Antibody Fv mutants against an MmcQ/YjbR family DNA-binding protein

The target is an MmcQ/YjbR family DNA-binding protein from Actinomycetota, whose residues carry no prefix: MPNWDDVVRIGSGLPEVEESTWYRTPSLKVRGKGFARLRTEDSAPDTGLVLMCSLEEKEALLASGDPAFFTTPHYDGYGAILVDLDRVDPQQLAELVEEAWRRKAPATVVRHHDG

The starting Fv, with heavy (H:) and light (L:) chains each numbered sequentially: VH: QVQLQQSGPRLVRPSQTLSLTCAISGDSISNVKVEWSWIRQSPSRGLEWLGRTSFRSKWRNDYAVSVKSRITVNPDTSRNQFTLQLNSVTPEDTALYYCARGFDDPDSIDTVYFDYWGQGTLVTVSS VL: QSALTQPASVSGSPGQSITISCTGTSSDGGKLNSVNWYQQHPDKAPKVLLYENDELPSGVSSRFSGSKSGNTASLTISGLQAEDQADYHCSSYAGDEYHVFGGGTKLTVL

Here is the predicted structure of the unmutated complex.
């Protein structure tokens, strides 16, 4: 249901977000720091959305049993969660994208956004 | 502690193949959080990334556009090392060659930086 | 020529601050991607100083700092010391290249 265009739309509603590319994969950045990246089928079995995420939240999402959330050996020990866009709830996706942005955005940008 | 030990010939004649080896200790060549690269340095071109091998779900090789028709980088898991082969060398390939480990920092998803380097091998291509 | 442009040399006196620039070419739409900085003393391999524009690895002095604005990244060395005399290289990714390096900057401490 959700797709990368939906992720871009959510992210573009946040301050200082720009679309970018990390070597042929679409990404979103805030002030030059990446917070969302689409992995493609190209050469990896781990296709899906990569979102910056605290280790605490990652462990909670993985423990939830929701098949939309996963990790791989490559991402073990990183503050990033993989999201299957075909399975994730759209409202939850929007919350996770904003949280990923919040983790990478400068404190001043976050403070201005929060009012 | 990770260490990279280079070996290989220092003099190569034009049109021959330049071959170098990088032996890894303190880490595995199959480490899914890193990549293994060859980088060279010359006064005229500075530092120049040549290529890498990396393992995620399978082995992947990536090469710089300028050398992709002549280069091969191969992992050797049994010896925990990787090699550079650069075919058809010319004097323009004279340089100090380094192997290096590229580390994916856990606080970044789009940045790899070279945190361990070999000692360097000065290769002269001359008749 | 490199896709990243650095000044060939800069100089400063002990105790001063200096800044070294790294500018991307317009061939990638004028945007400079995440930048790493390396220090290289004579006859030694490069050593990483900063990654992702301004992140400081463990064990690297906080006298080194970085920033990125638009198409230009900057390395700033505060409290300049004699041992800072070295070559400095920026690196990033651009186009279809996973790793590109700037041409390098020789820092002379007067």
């Amino acid at each position: 249901m959700p797709n990368w265009d939906d992720v871009v739309r959510i992210g573009s509603g946040l301050p200082e977000v720009e679309e970018s590319t990390w070597y042929r994969t679409p990404s979103l950045k805030v002030r030059g720091k990446g917070f969302a990246r689409l992995r493609t089928e190209d050469s990896a079995p781990d296709t899906g959305l990569v979102l910056m995420c605290s280790l605490e939240e990652k462990e909670a999402l993985l423990a939830s049993g929701d098949p939309a959330f996963f990790t791989t050996p490559h991402y073990d020990g990183y503050g990033a969660i993989l999201v299957d866009l075909d399975r994730v709830d759209p409202q939850q996706l929007a919350e996770l994208v904003e949280e990923a942005w919040r983790r990478k955005a400068p404190a001043t940008v976050v403070r201005h956004h929060d009012g | 502690q990770v260490q990279l030990q280079q070996s290989g010939p220092r003099l190569v004649r034009p049109s021959q193949t330049l071959s170098l080896t990088c032996a890894i200790s303190g880490d595995s060549i199959s480490n899914v959080k890193v990549e293994w690269s060859w980088i060279r340095q010359s006064p005229s071109r500075g530092l120049e990334w040549l290529g890498r091998t990396s393992f995620r779900s399978k082995w992947r090789n990536d090469y710089a556009v300028s050398v992709k028709s002549r280069i091969t980088v191969n992992p050797d898991t049994s010896r925990n090392q990787f090699t550079l082969q650069l075919n058809s060398v010319t004097p323009e390939d004279t340089a100090l060659y380094y192997c290096a480990r590229g580390f994916d920092d856990p606080d970044s998803i789009d940045t790899v930086y070279f945190d361990y380097w070999g000692q360097g091998t000065l290769v002269t291509v001359s008749s | 020529q490199s896709a990243l442009t650095q000044p060939a040399s800069v100089s400063g006196s002990p105790g001063q601050s200096i800044t070294i620039s790294c500018t991307g070419t317009s061939s990638d739409g004028g945007k400079l991607n995440s930048v790493n900085w390396y220090q290289q003393h004579p006859d030694k391999a490069p050593k990483v100083l900063l990654y992702e524009n301004d992140e400081l690895p463990s064990g690297v002095s906080s006298r080194f700092s970085g920033s990125k604005s638009g198409n230009t990244a900057s390395l700033t060395i505060s409290g300049l010391q004699a041992e800072d005399q070295a070559d400095y290289h920026c690196s990033s990714y651009a186009g279809d290249e996973y790793h590109v390096f700037g041409g390098g900057t020789k820092l002379t401490v007067l």

All structures here are computed, and each effect on binding is a judgment of the modelled interface, not a measurement.

Mutant 1. With H:D107S, predicted binding is much stronger, and this mutant becomes the incumbent. In CDR-H3, H:Asp107 hydrogen-bonds through its backbone to Lys104, whereas serine only grazes Met52, Tyr78 and Lys104. Elsewhere, H:Asp110 gains a bond to the Gly34 backbone and new packing forms on Trp22 and Tyr23, although L:Asp96 loses its salt bridge to Arg24. Removing the aspartate may let the surrounding loops settle better.

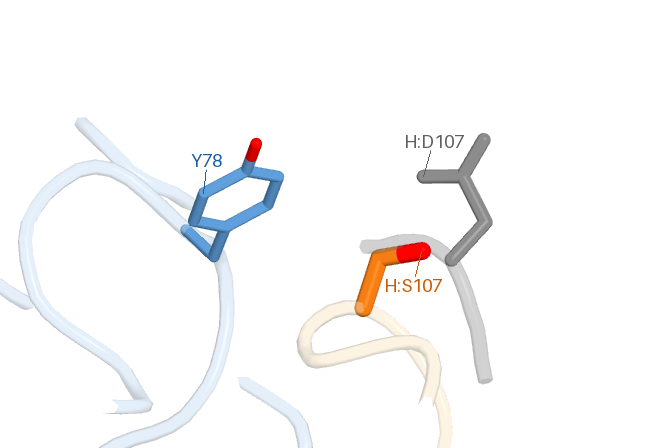
H:D107S beside target Tyr78, with the old side chain in gray, the new one in orange and the target in blue. The close-ups each come from a single predicted structure, whose polar contacts are dashed; the text counts only contacts that most of the models share.

Mutant 2. H:R56N, H:P106M and H:S107D together reduce predicted binding, so the incumbent stays. In CDR-H2, H:Asn56 trades the arginine's packing on Asp42 and His74 for a hydrogen bond to Asp46. H:Met106 keeps the proline's partners, His74, Tyr75 and Tyr78. The restored H:Asp107 bonds to the Gly79 backbone, but H:Asp110 lets go of Gly34. Given mutant 1, the reversion is a likely contributor.

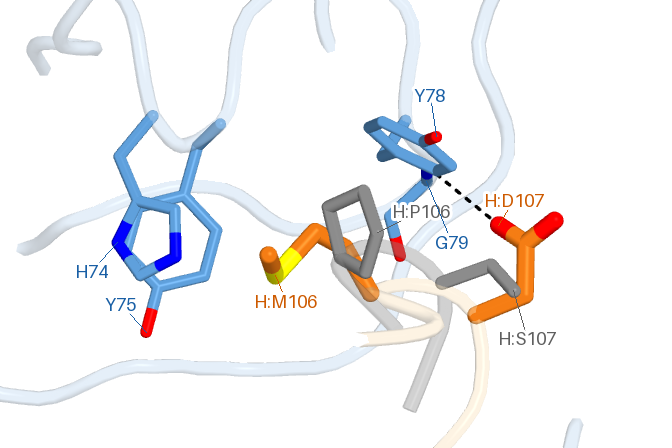
H:P106M and H:S107D with target His74, Tyr75, Tyr78 and Gly79.

Mutant 3. L:D96N, in CDR-L3, is predicted to be neutral and is not kept. Asparagine retains the backbone hydrogen bond to Arg24 but no longer packs against it. A main-chain bond needs no side-chain charge, which may explain the tolerance.

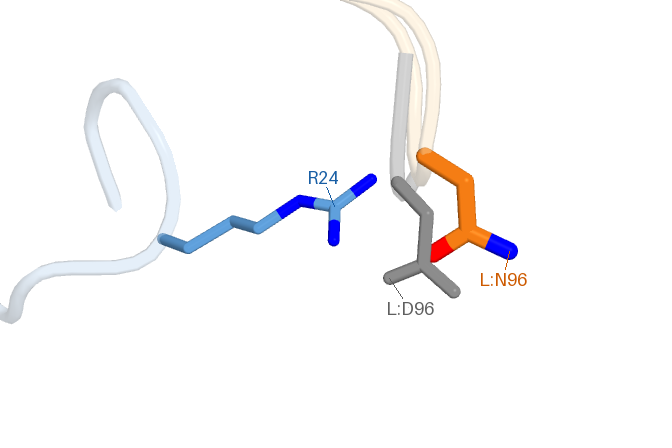
L:D96N beside target Arg24.

Mutant 4. H:D105H leaves predicted binding unchanged, and the incumbent stands. Neither aspartate nor histidine makes a lasting target contact from this CDR-H3 position. Elsewhere, H:Arg52 gains a hydrogen bond to Tyr23 while L:Asn33 comes off Trp22.

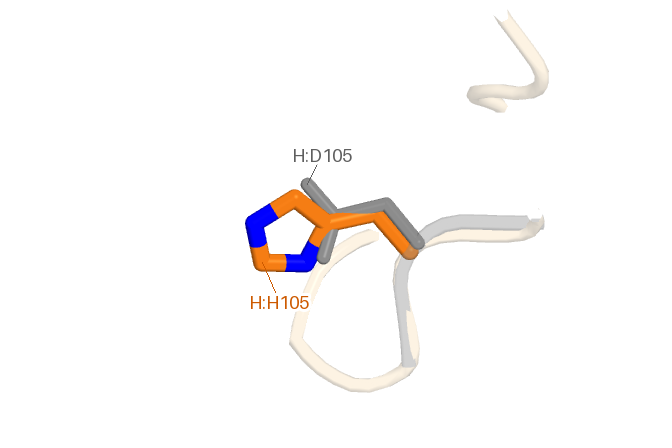
H:D105H, with no target residue near enough to draw.

Mutant 5. H:P106H, H:S108L and L:E55Y give much weaker predicted binding and are discarded. In the incumbent, H:Pro106 rests on His74, Tyr75 and Tyr78, H:Ser108 skims Met52 and Lys104, and L:Glu55 in CDR-L2 pairs with target Lys33. The mutant cannot be placed reliably on the target, so its contacts are unknown. Lost loop rigidity, crowding by leucine and a missing salt bridge are all possible causes.

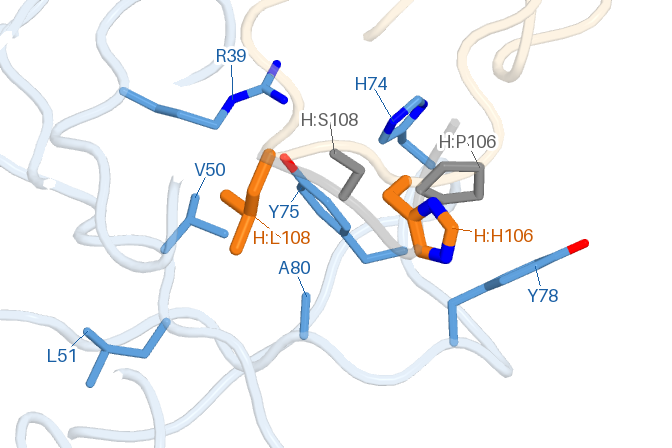
H:S108L and H:P106H laid onto the earlier design's pose, near target Arg39, Val50, Leu51, His74, Tyr75 and Tyr78.

Mutant 6. The combination of H:D105H, L:P57I and L:Y98Q is expected to be a stronger binder and becomes the incumbent. H:His105 now lies against Tyr78, as does H:Phe103, while H:Lys33 reaches the Asp76 backbone and H:Ser107 meets Gly79. L:Gln98 gives up the tyrosine's contact with Tyr23, and L:Ile57, like the proline, has no stable partner. Ring packing around Tyr78 may explain the gain, but H:D105H alone is neutral, so one or both light-chain mutations appear necessary.

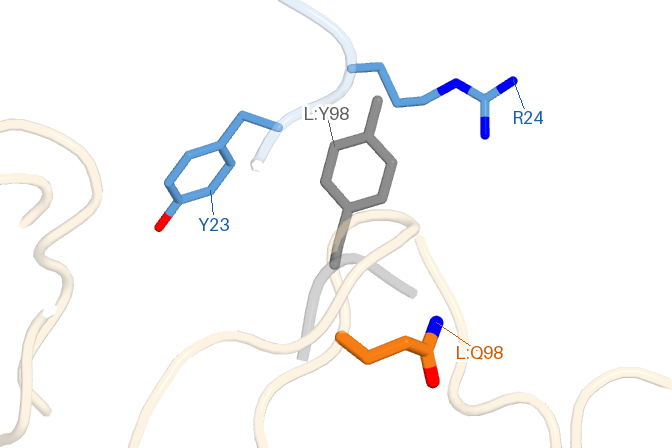
L:Y98Q with target Tyr23 and Arg24.

Mutant 7. H:F103Y, in CDR-H3, is predicted to be strongly deleterious and is rejected. Phenylalanine sits against Tyr78, whereas tyrosine hardly reaches it. The H:Lys33 bond to Asp76 and the H:Ser107 contact with Gly79 also disappear. The only addition is a hydroxyl, which suggests that this site has no room or polar partner for one.

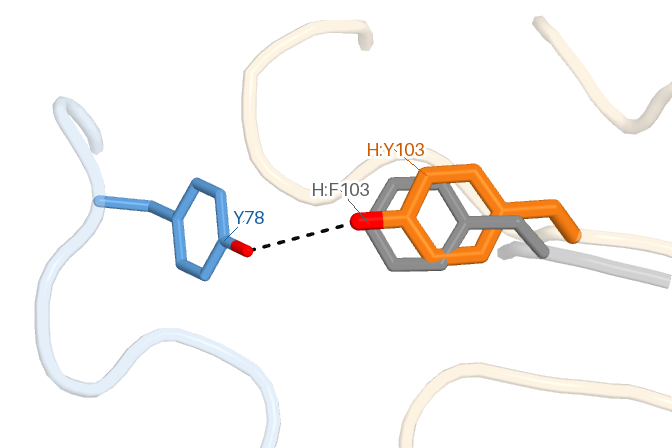
H:F103Y beside target Tyr78.

Mutant 8. With H:S57G and H:D104L, predicted binding is greatly reduced, and neither is kept. H:Asp104 packs against His74, but leucine lies on Trp22 and Tyr23 in a shifted pose that sacrifices contacts with Pro73, Asp76 and Tyr78. The hydrophobic side chain may favor that other aromatic patch. H:Gly57, like the serine, only brushes the target, but could contribute by loosening CDR-H2.

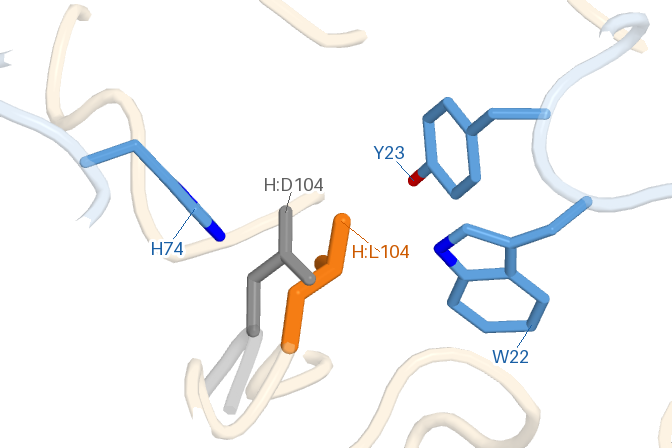
H:D104L with target Trp22, Tyr23 and His74.

Mutant 9. H:S107A, H:I109F and L:Y93D are jointly predicted to be neutral, so the incumbent remains. H:Ala107 preserves the backbone bond to Lys104 and touches Tyr78 instead of Gly79. H:Phe109 covers the same surface as isoleucine, Gly34 through Arg37 plus Met52, and extends to Val50. L:Asp93 stays against Tyr23 and adds a hydrogen bond. The surface under H:109 seems to accept a larger hydrophobic group, though offsetting effects cannot be excluded.

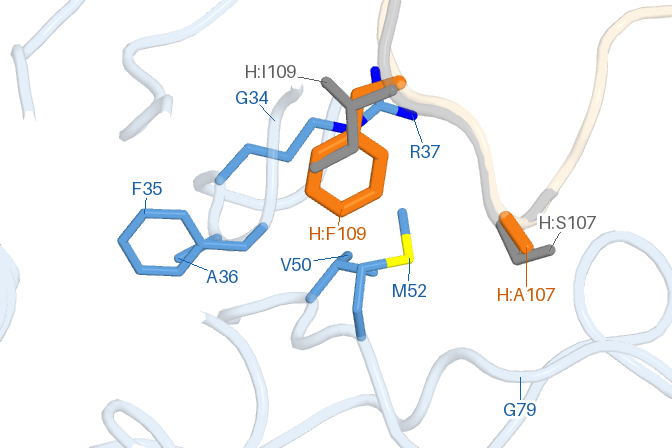
H:I109F and H:S107A with target Gly34 through Arg37, Val50, Met52 and Gly79.

Mutant 10. The mutant carrying H:K33H, H:H105P and L:D96N is expected to be a far weaker binder and is dropped. In CDR-H1, H:Lys33 bonds to the backbones of Pro73 and Asp76 and lies along Tyr78; the shorter histidine merely rests on His74. H:Pro105 loses the contact with Tyr78, and L:Asn96 loses a salt bridge to Arg24. Since L:D96N is neutral in mutant 3, the heavy-chain mutations are the likelier causes.

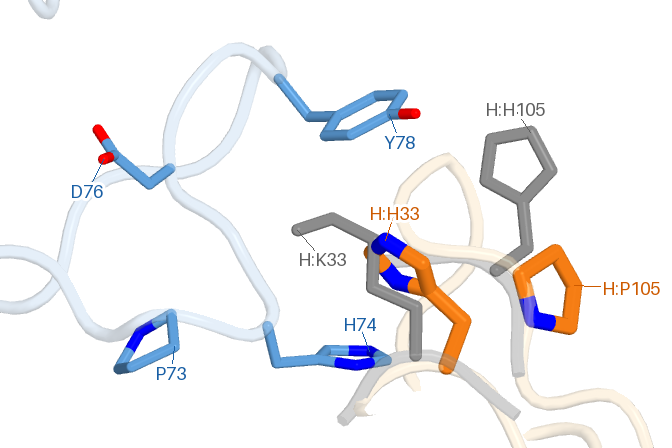
H:K33H and H:H105P with target Pro73, His74, Asp76 and Tyr78.

Mutant 11. H:R52K and L:G29L improve predicted binding, and both pass into the incumbent. Neither position, in CDR-H2 and CDR-L1 respectively, holds a stable target contact before or after. L:Lys31 gains a backbone hydrogen bond to Tyr23, while L:Asn33 leaves Trp22 and L:Tyr93 leaves Tyr23. These contacts do not readily explain the gain.

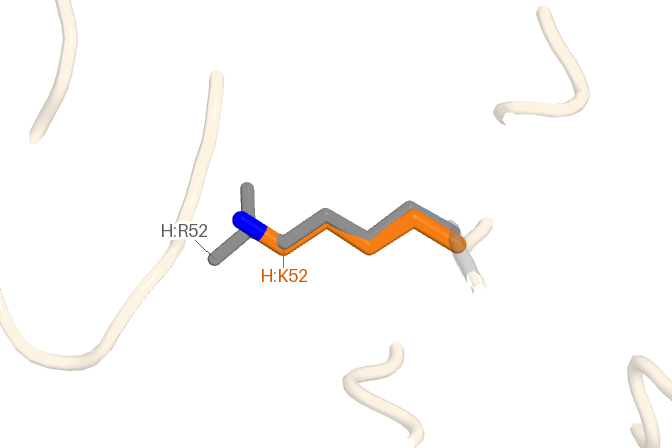
H:R52K, with no target residue close enough to show.

Mutant 12. With L:L29G and L:A94T, predicted binding is unchanged, and the incumbent is retained. The restored glycine grazes Trp22, and threonine in CDR-L3 adds a faint touch on Trp22 to the alanine's on Tyr23. The L:Lys31 bond to Tyr23 vanishes without evident cost, suggesting that neither it nor L:Leu29 is essential, unless threonine compensates.

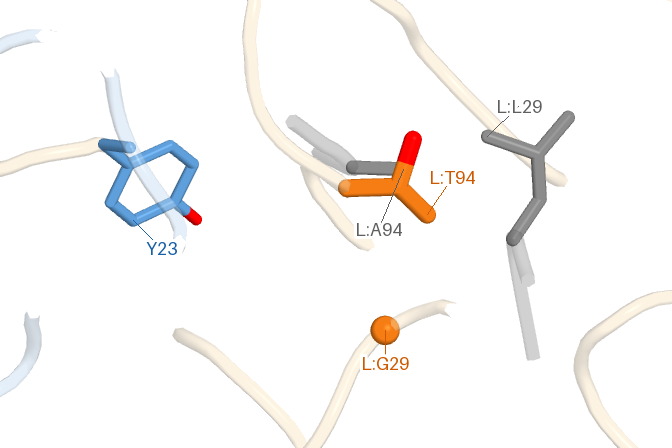
L:A94T and L:L29G near target Tyr23.

Mutant 13. H:K33R, H:D104N and H:S108D make predicted binding much weaker and are not adopted. H:Arg33 keeps the lysine's backbone partners and adds His74, H:Asn104 stays on His74, and H:Asp108 turns a glancing contact with Lys104 into a salt bridge. However, H:Phe103 separates from Tyr78 and H:Ser107 from Gly79. The new polar bonds may come at the expense of a well-seated CDR-H3.

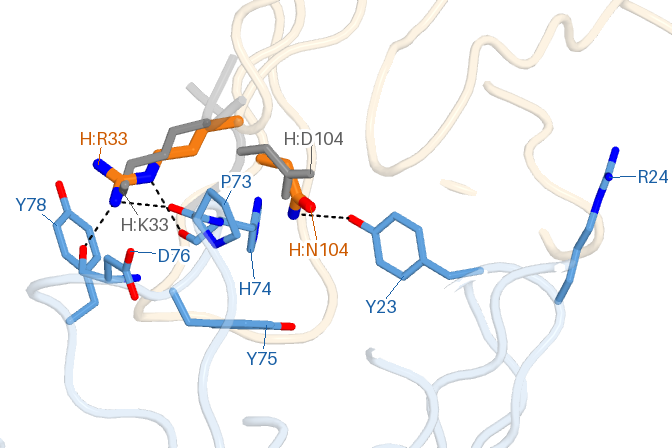
H:K33R and H:D104N with target Tyr23, Arg24, Pro73 through Asp76, and Tyr78.

Mutant 14. The pair H:D110G and L:Y93D is predicted to be deleterious and is set aside. H:Asp110 in CDR-H3 forms salt bridges with Lys29 and Arg37, whereas glycine only skims Trp22. L:Asp93 packs against Trp22 where the tyrosine meets Arg24. Lost charge pairing is the more plausible cause, since L:Y93D also appears in the neutral mutant 9.

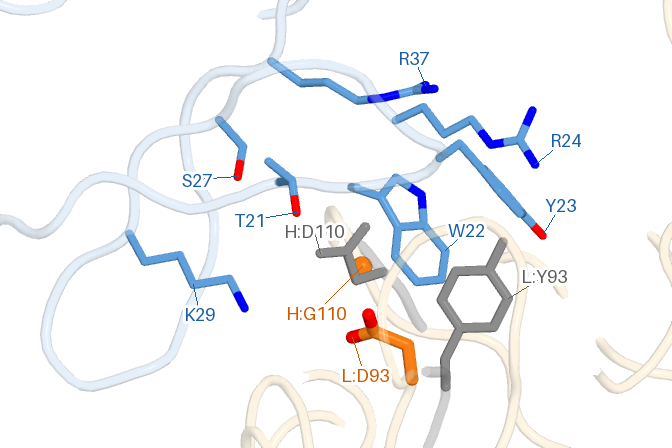
H:D110G and L:Y93D with target Trp22, Tyr23, Arg24, Lys29 and Arg37.

Mutant 15. H:S107E is predicted to be neutral, so serine stays. Glutamate keeps the Gly79 contact and the backbone bond to Lys104, adding packing on Tyr78 and a bond to the Gly79 backbone. H:Asp110 loses its salt bridge to Arg37, perhaps cancelling those gains. Negative charge alone therefore seems not to explain the aspartate's poorer showing here; its shorter reach may matter.

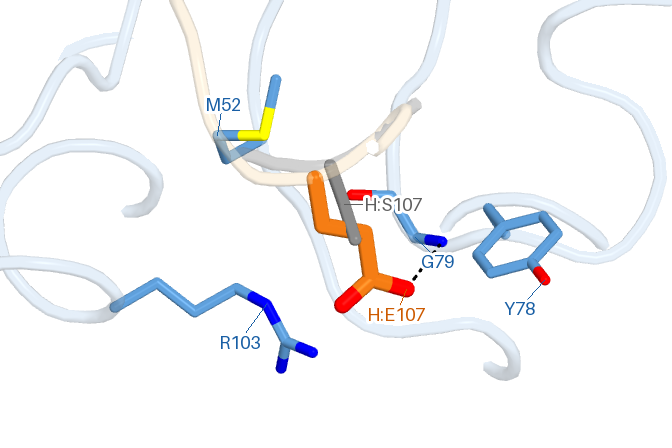
H:S107E with target Met52, Tyr78, Gly79 and Arg103.

Mutant 16. H:R56Y, L:E52L and L:E97D sharply reduce predicted binding, leaving the incumbent in place. H:Tyr56 keeps the His74 contact and adds Ser43 and a hydrogen bond to Thr72, while L:Asp97 preserves the salt bridge to Arg24. In CDR-L2, L:Leu52 still lies against target Lys33 but cannot pair with Lys104 as glutamate does. That is the clearest chemical loss, although it is not tested alone.

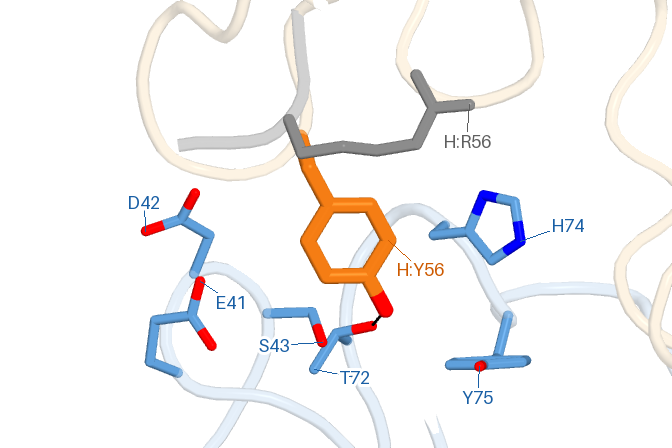
H:R56Y with target Glu41, Asp42, Ser43, Thr72, His74 and Tyr75.

Mutant 17. With H:K33Y and L:E52Q, the Fv is expected to be a much weaker binder, and the incumbent holds. H:Tyr33 bonds to Asp46 instead of the Pro73 and Asp76 backbones, and L:Gln52 replaces the Lys104 salt bridge with a hydrogen bond. The pose moves, giving the heavy chain contacts with Tyr23 while H:Val32 loses its hold on Pro73 and His74, and H:Phe103 on Tyr78. Either mutation could be responsible.

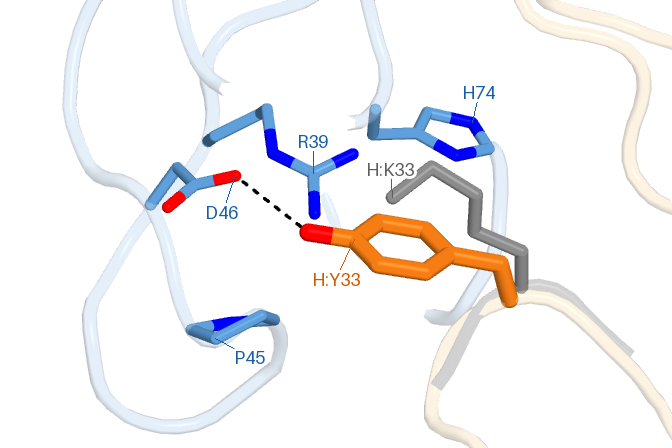
H:K33Y, with the old binder laid onto the new pose, near target Arg39, Pro45, Asp46 and His74.

The best design overall is mutant 11, with much stronger predicted binding than the start. It carries H:R52K, H:D105H, H:D107S, L:G29L, L:P57I and L:Y98Q, and its interface is modelled with confidence.

Its sequence: VH: QVQLQQSGPRLVRPSQTLSLTCAISGDSISNVKVEWSWIRQSPSRGLEWLGKTSFRSKWRNDYAVSVKSRITVNPDTSRNQFTLQLNSVTPEDTALYYCARGFDHPSSIDTVYFDYWGQGTLVTVSS VL: QSALTQPASVSGSPGQSITISCTGTSSDLGKLNSVNWYQQHPDKAPKVLLYENDELISGVSSRFSGSKSGNTASLTISGLQAEDQADYHCSSYAGDEQHVFGGGTKLTVL

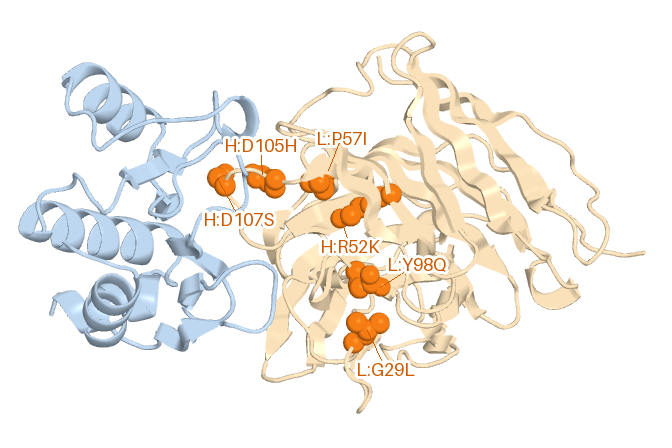
The final complex, with the target in pale blue, the binder in pale orange and side chains that differ from the start as orange spheres.

Against this target, the predictions favor a close fit around Pro73 through Gly79. Lysine at H:33 reaches the target backbone, H:Val32 rests on Pro73, and H:Arg56 and H:Asp104 meet His74. The rings of H:Phe103, H:His105 and H:Pro106 gather on Tyr78. Serine suits H:107, where glutamate and apparently alanine are tolerated. A hydrophobic side chain at H:109, isoleucine or perhaps phenylalanine, covers Gly34 through Arg37 and Met52.

The predictions also favor acidic partners for the target's basic residues: H:Asp110 for Lys29 and Arg37, L:Glu52 for Lys104, L:Asp54 and L:Glu55 for Lys33, and L:Glu97 for Arg24. Support for these comes from contacts and combined mutations only, and the light-chain contacts around Trp22, Tyr23 and Arg24 appear the most forgiving.

The clearest things to avoid are aspartate at H:107 and tyrosine at H:103, each isolated by a single mutation. Replacing H:Lys33, H:Asp104, H:Pro106 or L:Glu52 also looks risky, as every combination that does so weakens predicted binding. Above all, the predictions favor keeping the packing on Tyr78 over trading it for extra hydrogen bonds or salt bridges.